# Shaping a nanobody against a Stappia histidine kinase

The target is a histidine kinase from Stappia sp.

Target sequence: MRNAFLVLALSIGFPTGSTAFAMDADQRSASGTAQLSAGEIERRRTKLRTQSAGASASRLRADVIELAKLAKAHVADVGPSQAVRDFADREWTRLANGLHLWGVTMTGESWFDMGHPELVGTNASAMSDIEGRYWARLARESAEGTGKAVFSLVFPHPRTRQSATGYHTCFLMPDRIRILCAGAFEDKNG

Starting nanobody, numbered sequentially along the chain: QVQLQESGGGLVQPGGSLRLSCAASGDTFSSYDVGWYRQAPGHQRELVAVKKTDGSTEYTESVKGRFTISRDNARKMVYLQMNSLKPEDTAVYYCNAEFITPRDDYVIPILYWGQGTQVTVSS

Backbone model:
């Protein structure tokens, strides 16, 4: 019942030489679009976890983009299999303001979902919000243009049943198969 | 996951009745809140009725006393009995299944939809 616990017998025998292979955000920071180090990912993720409740729509949009960037960088750092295991950890699941991660493939299969791990391996292409927006199809728009999709969705609020607007940012992953998304929704009870 | 298919819509005169059916496929049907939404042209989709996993039922005010939702978990069916139909009940009716995972963190429900069935109430 506690946290999702896909934790695992993975720590044994894992590489000790990871620091030698880290793609270094320092080498790329001069461009302003630097590859992030593991330590910088952790620091910025912690900031998202400790932010004040009751965020405005503009703050939520910015935080969703930030979370998506951090998650993408983490996948680049440790690879998709390890990153998915890490995303189930409380370090990634206990973020402020309803921030969460999810992912579908280009064919609409769920490969990761922070709130709904039971969806993994199912096809989400027919799933939509209240307004008929198919969110897996919207995520696939990340394969067009810049490799990023930004959109909003409307779902019933779990506590009030009233409509709640959610903000999402998705990136196409380097394998061009997986799409990694972050989301958050407005919650007036902050 | 769940797939939903509605049936039973049609044209009916005011005061008439229809029974909508929704066949679900997939495992764990009994773990979903199930219900009906409707959408008239130019309007947003609205809740009509929901039958929750704990057995409780909710209806939108405009259909109370006229509509009855029921579910059969063994057959994976959801039904909407619509009596005393009025022209304002004219809409596409969508079967809906909602999965809410209880967690420490705040989680948006996953919504599954059928393709819809048209109900038209006209003289």
């Amino acid at each position: 019942m506690r946290n999702a616990f896909l934790v695992l017998a993975l720590s044994i025998g894992f590489p000790t030489g990871s620091t030698a292979f880290a793609m270094d955000a320092d080498q790329r920071s001069a461009s302003g679009t630097a590859q992030l180090s593991a330590g910088e990912i952790e620091r910025r993720r912690t900031k998202l976890r400790t932010q004040s409740a009751g965020a405005s729509a503009s703050r939520l949009r910015a935080d969703v983009i930030e979370l998506a960037k951090l998650a993408k960088a983490h996948v680049a750092d440790v690879g998709p299999s390890q990153a998915v295991r890490d995303f189930a950890d409380r370090e990634w699941t206990r973020l402020a303001n309803g921030l969460h991660l999810w992912g579908v493939t280009m064919t609409g299969e769920s490969w990761f979902d922070m709130g709904h791990p039971e969806l993994v391996g199912t096809n989400a292409s027919a799933m939509s919000d209240i307004e008929g927006r198919y969110w897996a199809r919207l995520a696939r728009e990340s394969a067009e243009g810049t490799g990023k999709a930004v959109f909003s969705l409307v779902f019933p609020h779990p506590r009030t049943r009233q409509s709640a607007t959610g903000y999402h940012t998705c990136f196409l992953m380097p394998d061009r198969i997986r799409i990694l998304c972050a989301g958050a929704f407005e919650d007036k009870n902050g | 996951q769940v797939q939903l298919q509605e049936s039973g819509g049609g044209l009916v005169q005011p005061g008439g009745s229809l029974r909508l059916s929704c066949a679900a496929s997939g495992d764990t049907f009994s773990s979903y809140d199930v219900g009906w939404y409707r959408q008239a042209p130019g309007h947003q989709r609205e809740l009509v009725a929901v039958k929750k996993t704990d057995g409780s039922t909710e209806y939108t005010e405009s259909v109370k006393g006229r509509f009855t939702i029921s579910r059969d978990n063994a057959r994976k069916m959801v039904y909407l009995q619509m009596n005393s139909l009025k022209p304002e009940d004219t809409a596409v009716y969508y079967c809906n299944a909602e999965f809410i995972t209880p967690r420490d963190d705040y989680v948006i429900p996953i919504l599954y939809w059928g393709q819809g069935t048209q109900v038209t109430v006209s003289s």

All structures and binding effects here are computed predictions, not experimental measurements.

## The CDR3 loop

The first mutant is Thr101Asp + Arg103Gly, in the binder's third complementarity-determining loop, CDR3. The starting nanobody has no reliable placement on the target, so neither residue has known partners. The pair is computed to be unfavorable. The mutant cannot be placed with confidence either, leaving no structural explanation, and the start remains the parent sequence.

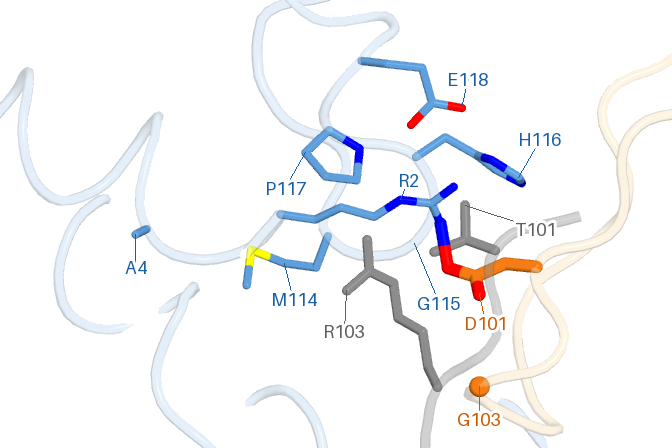
Thr101Asp + Arg103Gly, with old side chains in gray, new ones in orange, and target residues, including Gly115, His116 and Pro117, in blue. These views use one predicted model apiece and draw its polar contacts as dashes; the text goes by what most predictions agree on, which may be fewer bonds.

Ile108Pro changes another CDR3 residue with no defined contacts. It is computed to be strongly favorable and becomes the parent sequence. Pro108 rests against target Phe155 and Phe185, and its backbone hydrogen-bonds to target His116. Proline's ring suits aromatic surfaces, and its restricted backbone may hold the loop in a shape that fits.

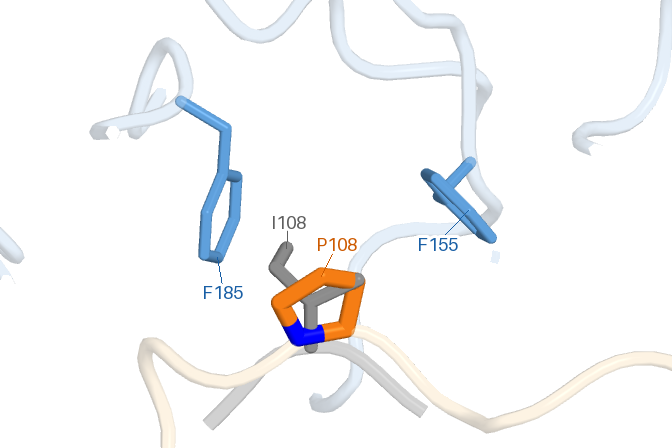
Ile108Pro with target Phe155 and Phe185.

In Tyr106Ser + Ile110Gly, the original tyrosine touches target Gly98 and hydrogen-bonds to target Asp187, while the isoleucine lies against target His116 and Leu119. The computed effect is strongly unfavorable. The binder no longer has a dependable pose, plausibly because it loses so much side-chain surface, though neither mutation can be singled out.

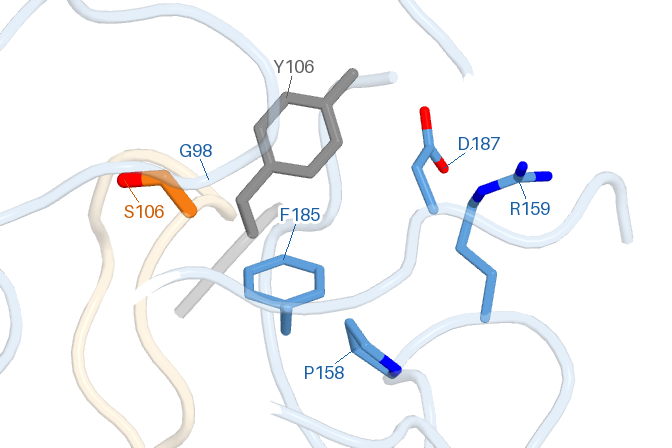
Tyr106Ser with target Gly98, Phe185 and Asp187.

Tyr112Trp enlarges a residue at the end of CDR3 that only grazes target Leu119 and Met127. This is computed to be unfavorable. Tryptophan does settle against Met127, but the binder's framework Arg45 loses contact with target Ile130, suggesting that the larger ring disturbs the fit nearby.

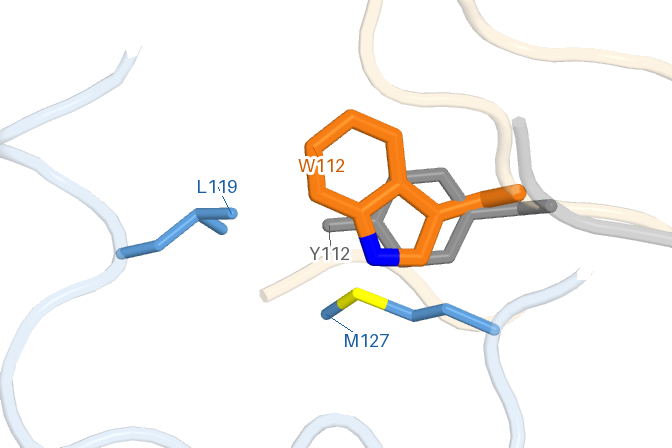
Tyr112Trp beside target Leu119 and Met127.

## Around target Glu118 and Arg161

At the base of CDR3, Glu98Gln + Phe99Arg replaces a glutamate salt-bridged to target Arg161 and a phenylalanine touching target Glu118. Computed to be favorable, both mutations join the parent sequence. Gln98 meets target Pro156, and Arg99 forms a salt bridge with Glu118. Arg161 now pairs with the binder's CDR1 Asp33, although it also comes near the like-charged binder Lys52. The rearranged charge pairing may help, but the two mutations' shares are unknown.

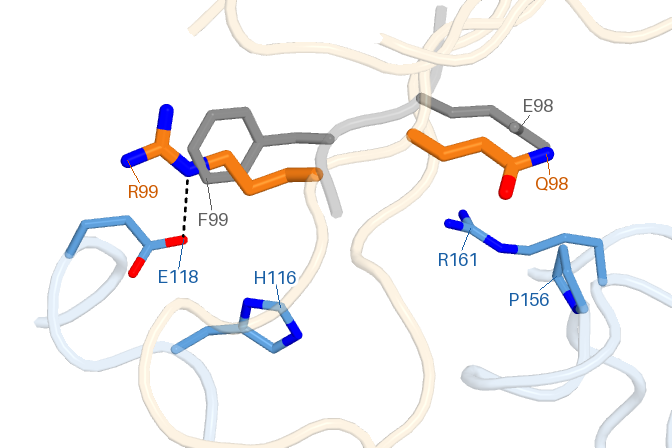
Glu98Gln + Phe99Arg with target Glu118, Pro156 and Arg161.

Thr101Tyr + Pro108Ile alters a threonine hydrogen-bonded to the backbone of target Gly115 and the proline lying against target His100, Phe155 and Phe185. The prediction is strongly unfavorable. Tyr101 trades that hydrogen bond for one to target Glu118, while Ile108 keeps Phe155 but leaves His100 and Phe185. New binder contacts with target Arg161 apparently cannot make up for the altered loop.

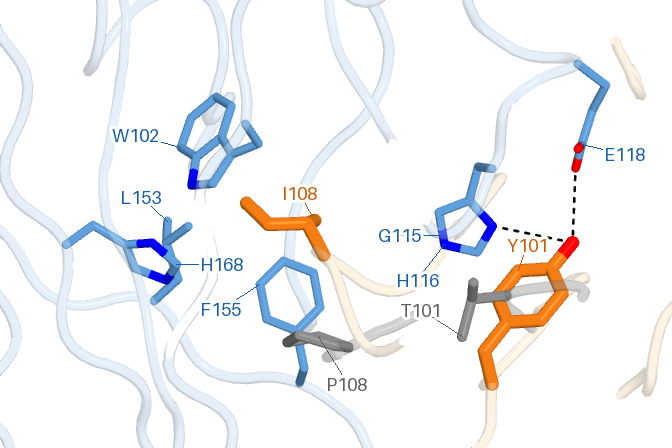
Thr101Tyr + Pro108Ile near target Gly115, Glu118 and Phe155, with the old binder overlaid on the new pose.

Arg99Tyr removes the positive charge paired with target Glu118. The change is computed to be neutral, and arginine stays. Tyrosine leans against Glu118 instead, which suggests that the salt bridge itself is dispensable.

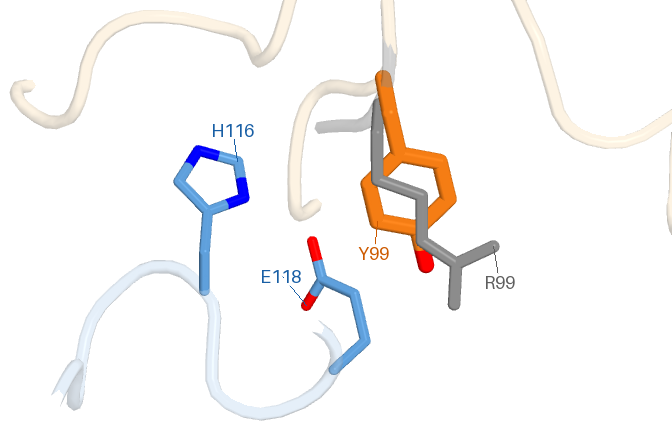
Arg99Tyr with target His116 and Glu118.

## The surface around target Phe155

Tyr106Asn + Leu111Phe changes two CDR3 residues. In the parent sequence, Tyr106 only brushes target Gly98, Pro158 and Phe185, whereas Leu111 nestles among target Asp129, Ile130, Phe155 and Pro156. Together they are computed to be strongly unfavorable mutations. Asn106 hydrogen-bonds to the target backbone at Leu95 and Leu99, but Phe111 and binder framework Tyr37 both lose Ile130. The binder seems to shift, though the contacts do not reveal which mutation is costly.

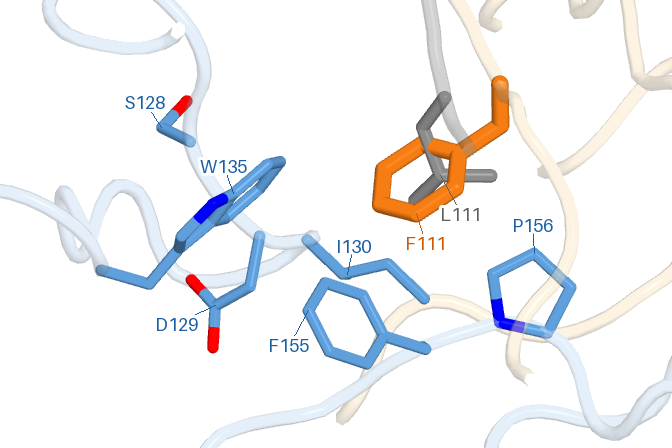
Leu111Phe among target Asp129, Ile130, Phe155 and Pro156.

Pro109His + Ile110Thr makes two CDR3 residues more polar: the proline touches target Pro156, and the isoleucine target His116 and Leu119. The computed result is unfavorable. His109 reaches target Trp102 and Trp135, but Thr110 gives up Leu119 and binder Pro108 leaves target Phe185. The lost nonpolar packing probably outweighs the gains.

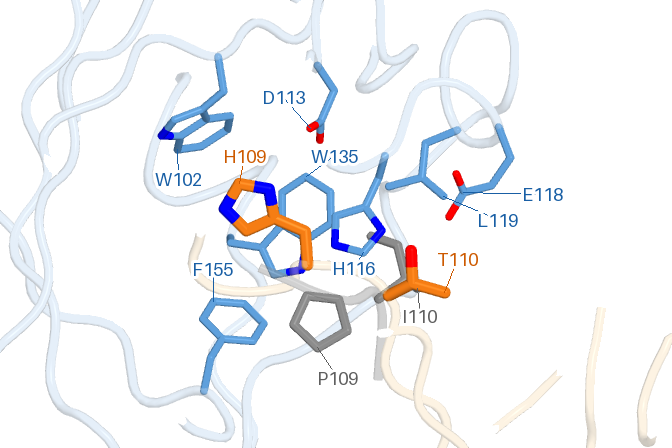
Pro109His + Ile110Thr near target Trp102, His116, Leu119 and Trp135, with the old binder overlaid on the new pose.

Glu58Asp + Pro108Met combines a CDR2 position lacking any steady partner with the proline on target His100, Phe155 and Phe185. This mutant is computed to be unfavorable. Methionine keeps Phe155 and extends to target Trp102, Trp135 and Leu153, but loses His100 and Phe185. Its longer reach may not repay the loss of proline's rigidity.

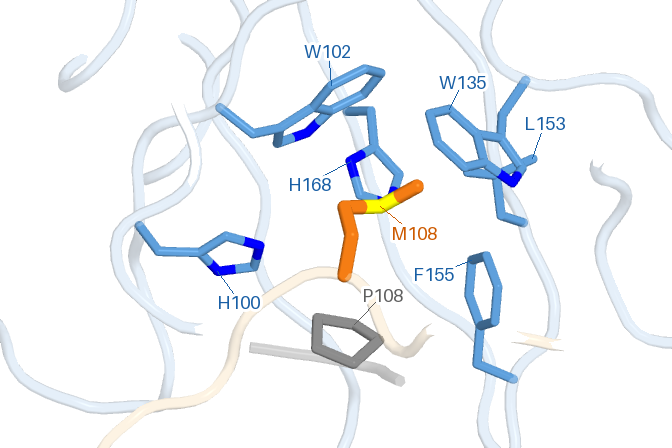
Pro108Met near target Trp102, Trp135, Leu153 and Phe155, with the old binder overlaid on the new pose.

## Beside target Gly115 and Met127

In CDR3, Thr101Ser + Pro102Thr trims the threonine bonded to the backbone of target Gly115 and replaces a proline with no lasting target contact. The pair is computed to be favorable and enters the parent sequence. Ser101 preserves the hydrogen bond, Thr102 finds no steady partner, and binder Tyr106 settles onto target Gly98. The local contacts explain little, so a subtle change in loop shape is one possibility.

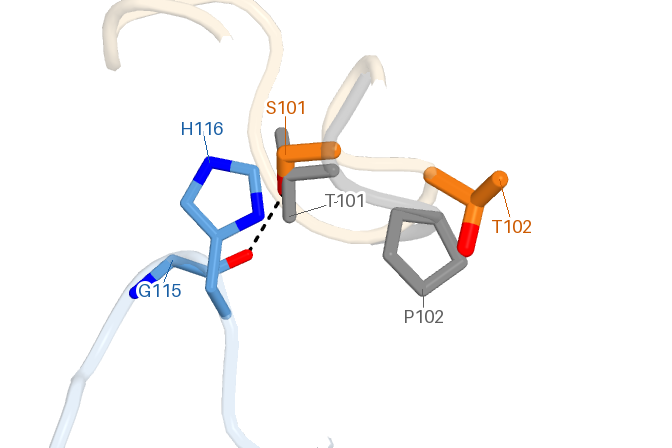
Thr101Ser + Pro102Thr beside target Gly115 and His116.

Tyr112Leu replaces a ring that now rests on target Met127. The computed effect is neutral, so tyrosine is retained. Leucine makes the same contact, implying that a moderate hydrophobic side chain is enough here.

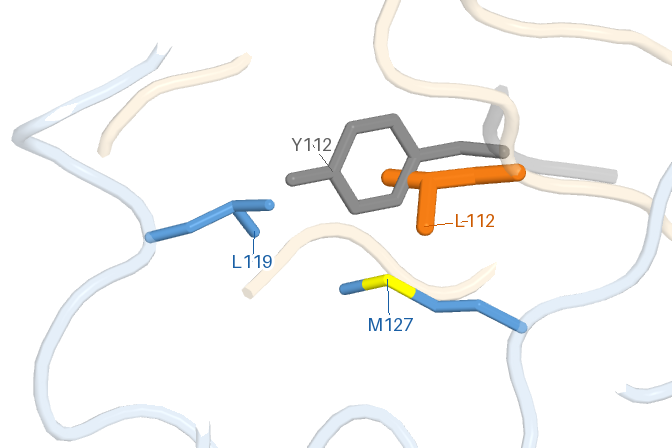
Tyr112Leu with target Leu119 and Met127.

## CDR3 between target Gly98 and Pro156

Tyr106Arg + Leu111Phe changes the tyrosine on target Gly98 and the leucine on target Asp129, Phe155 and Pro156. It is computed to make little difference and is not carried forward. Arg106 keeps Gly98 and hydrogen-bonds to the backbone of target Leu95, while Phe111 exchanges Asp129 for target Trp135. Phenylalanine can therefore be tolerated, which casts suspicion on Asn106 in the earlier pair, although the parent sequence differs and arginine could be compensating.

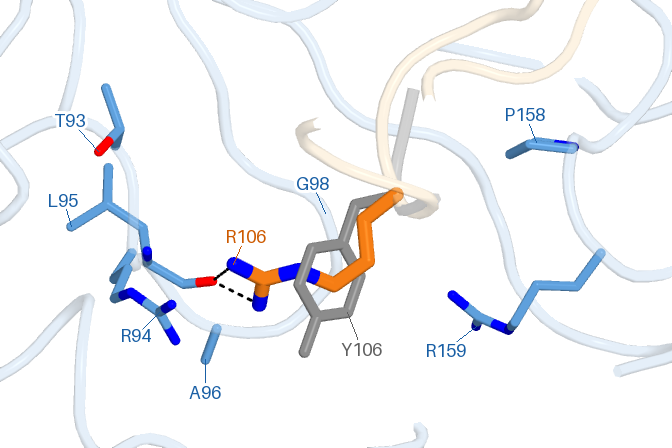
Tyr106Arg with target Leu95, Gly98 and Pro158.

Leu111Tyr changes only that leucine, on target Asp129, Phe155 and Pro156. Here the computed outcome is strongly unfavorable. Tyrosine retains Phe155 and Pro156, while the binder's framework loses contacts with target Ile130 and Glu131. The neutral phenylalanine mutant loses those too, so they do not explain the difference. Placing a hydroxyl in largely nonpolar surroundings may be the cost.

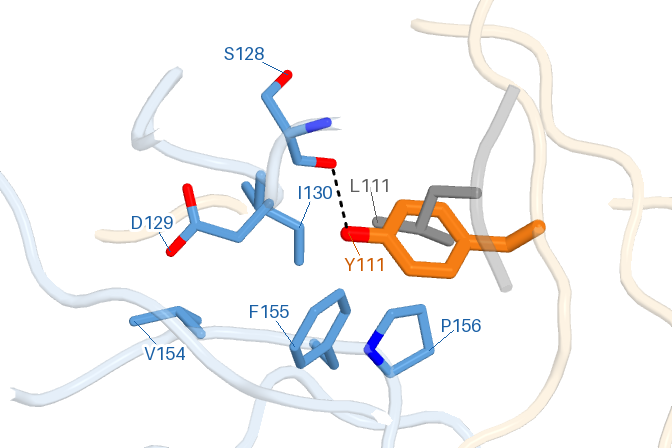
Leu111Tyr among target Asp129, Ile130, Phe155 and Pro156.

Pro108Ile, on its own, replaces the proline against target Phe155 and Phe185. It is computed to be strongly unfavorable. Isoleucine keeps the backbone bond to target His116 and gains target Trp102 and Trp135, but loses Phe185. Binder Ser101 also loses its bond to target Gly115, and binder Pro109 leaves target Pro156. These wider effects support the idea that proline organizes the loop.

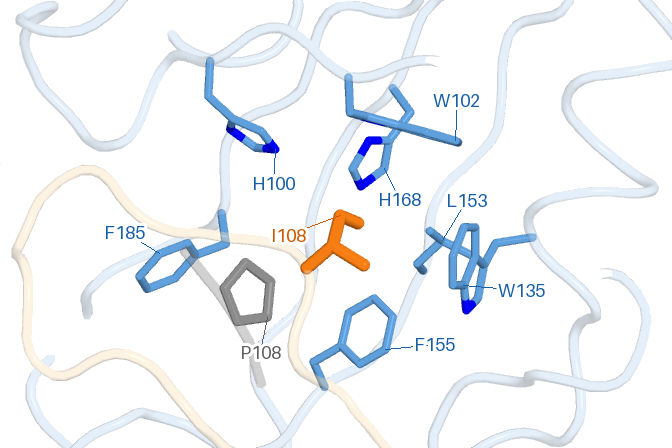
Pro108Ile with target Trp102, Trp135, Phe155 and Phe185.

## The CDR2 edge

Glu58Asp shortens a binder side chain that just skims target Thr160 and Arg161. The prediction is neutral, and glutamate stays. Aspartate makes no steady contact, suggesting that this position contributes little and that methionine caused the earlier Glu58Asp + Pro108Met penalty.

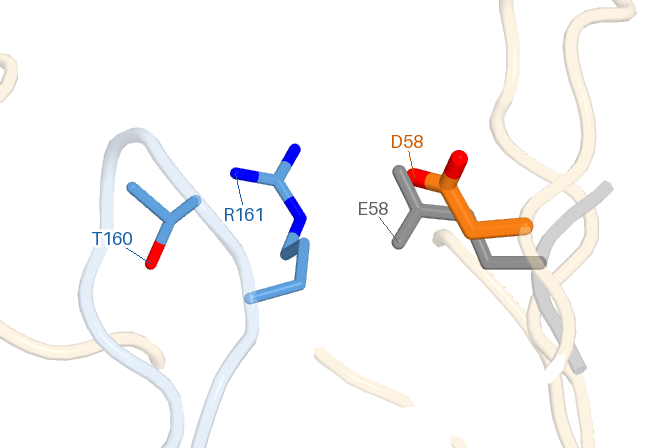
Glu58Asp near target Thr160 and Arg161.

## The interface as a whole

The best design carries Glu98Gln + Phe99Arg + Thr101Ser + Pro102Thr + Ile108Pro. It is computed to be far more favorable than the start, with a confidently predicted interface.

Final sequence: QVQLQESGGGLVQPGGSLRLSCAASGDTFSSYDVGWYRQAPGHQRELVAVKKTDGSTEYTESVKGRFTISRDNARKMVYLQMNSLKPEDTAVYYCNAQRISTRDDYVPPILYWGQGTQVTVSS

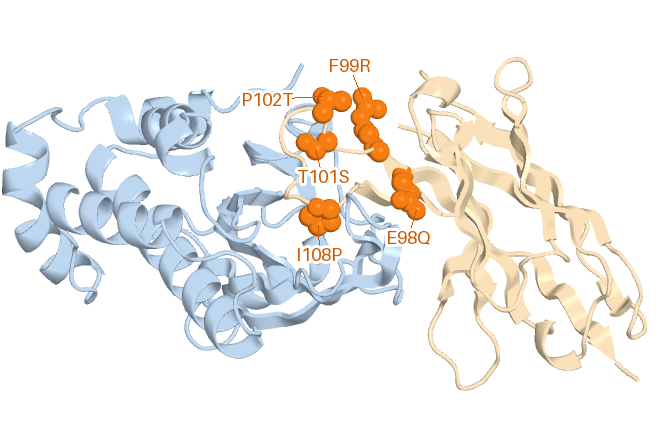
The final complex, with the target in pale blue, the binder in pale orange, and side chains that differ from the start as orange spheres.

Above all, the predictions favor proline at binder position 108, against target Phe155 and Phe185, with its backbone bonded to target His116. Around it they favor a nonpolar CDR3 stretch: Pro109 on target Pro156, Ile110 on target His116 and Leu119, and Leu111 on target Phe155 and Pro156. Binder position 106 appears to suit a large side chain, while 112 accepts tyrosine or leucine against target Met127.

Earlier in the loop, the favored pairs are Gln98 with arginine or tyrosine at 99, and Ser101 with Thr102, preserving the hydrogen bond to target Gly115. Outside CDR3, binder Asp33 pairs with target Arg161, and framework Tyr37, Arg45 and Trp113 gather around target Ile130, though no mutant tests these directly.

The predictions argue against isoleucine or methionine at binder position 108, tyrosine at 111 and tryptophan at 112. On the evidence of paired mutations, they also discourage shrinking 106 and 110 or making 109 and 110 polar. Extra contacts alone are a poor guide, since several mutants gain new partners and still lose predicted binding.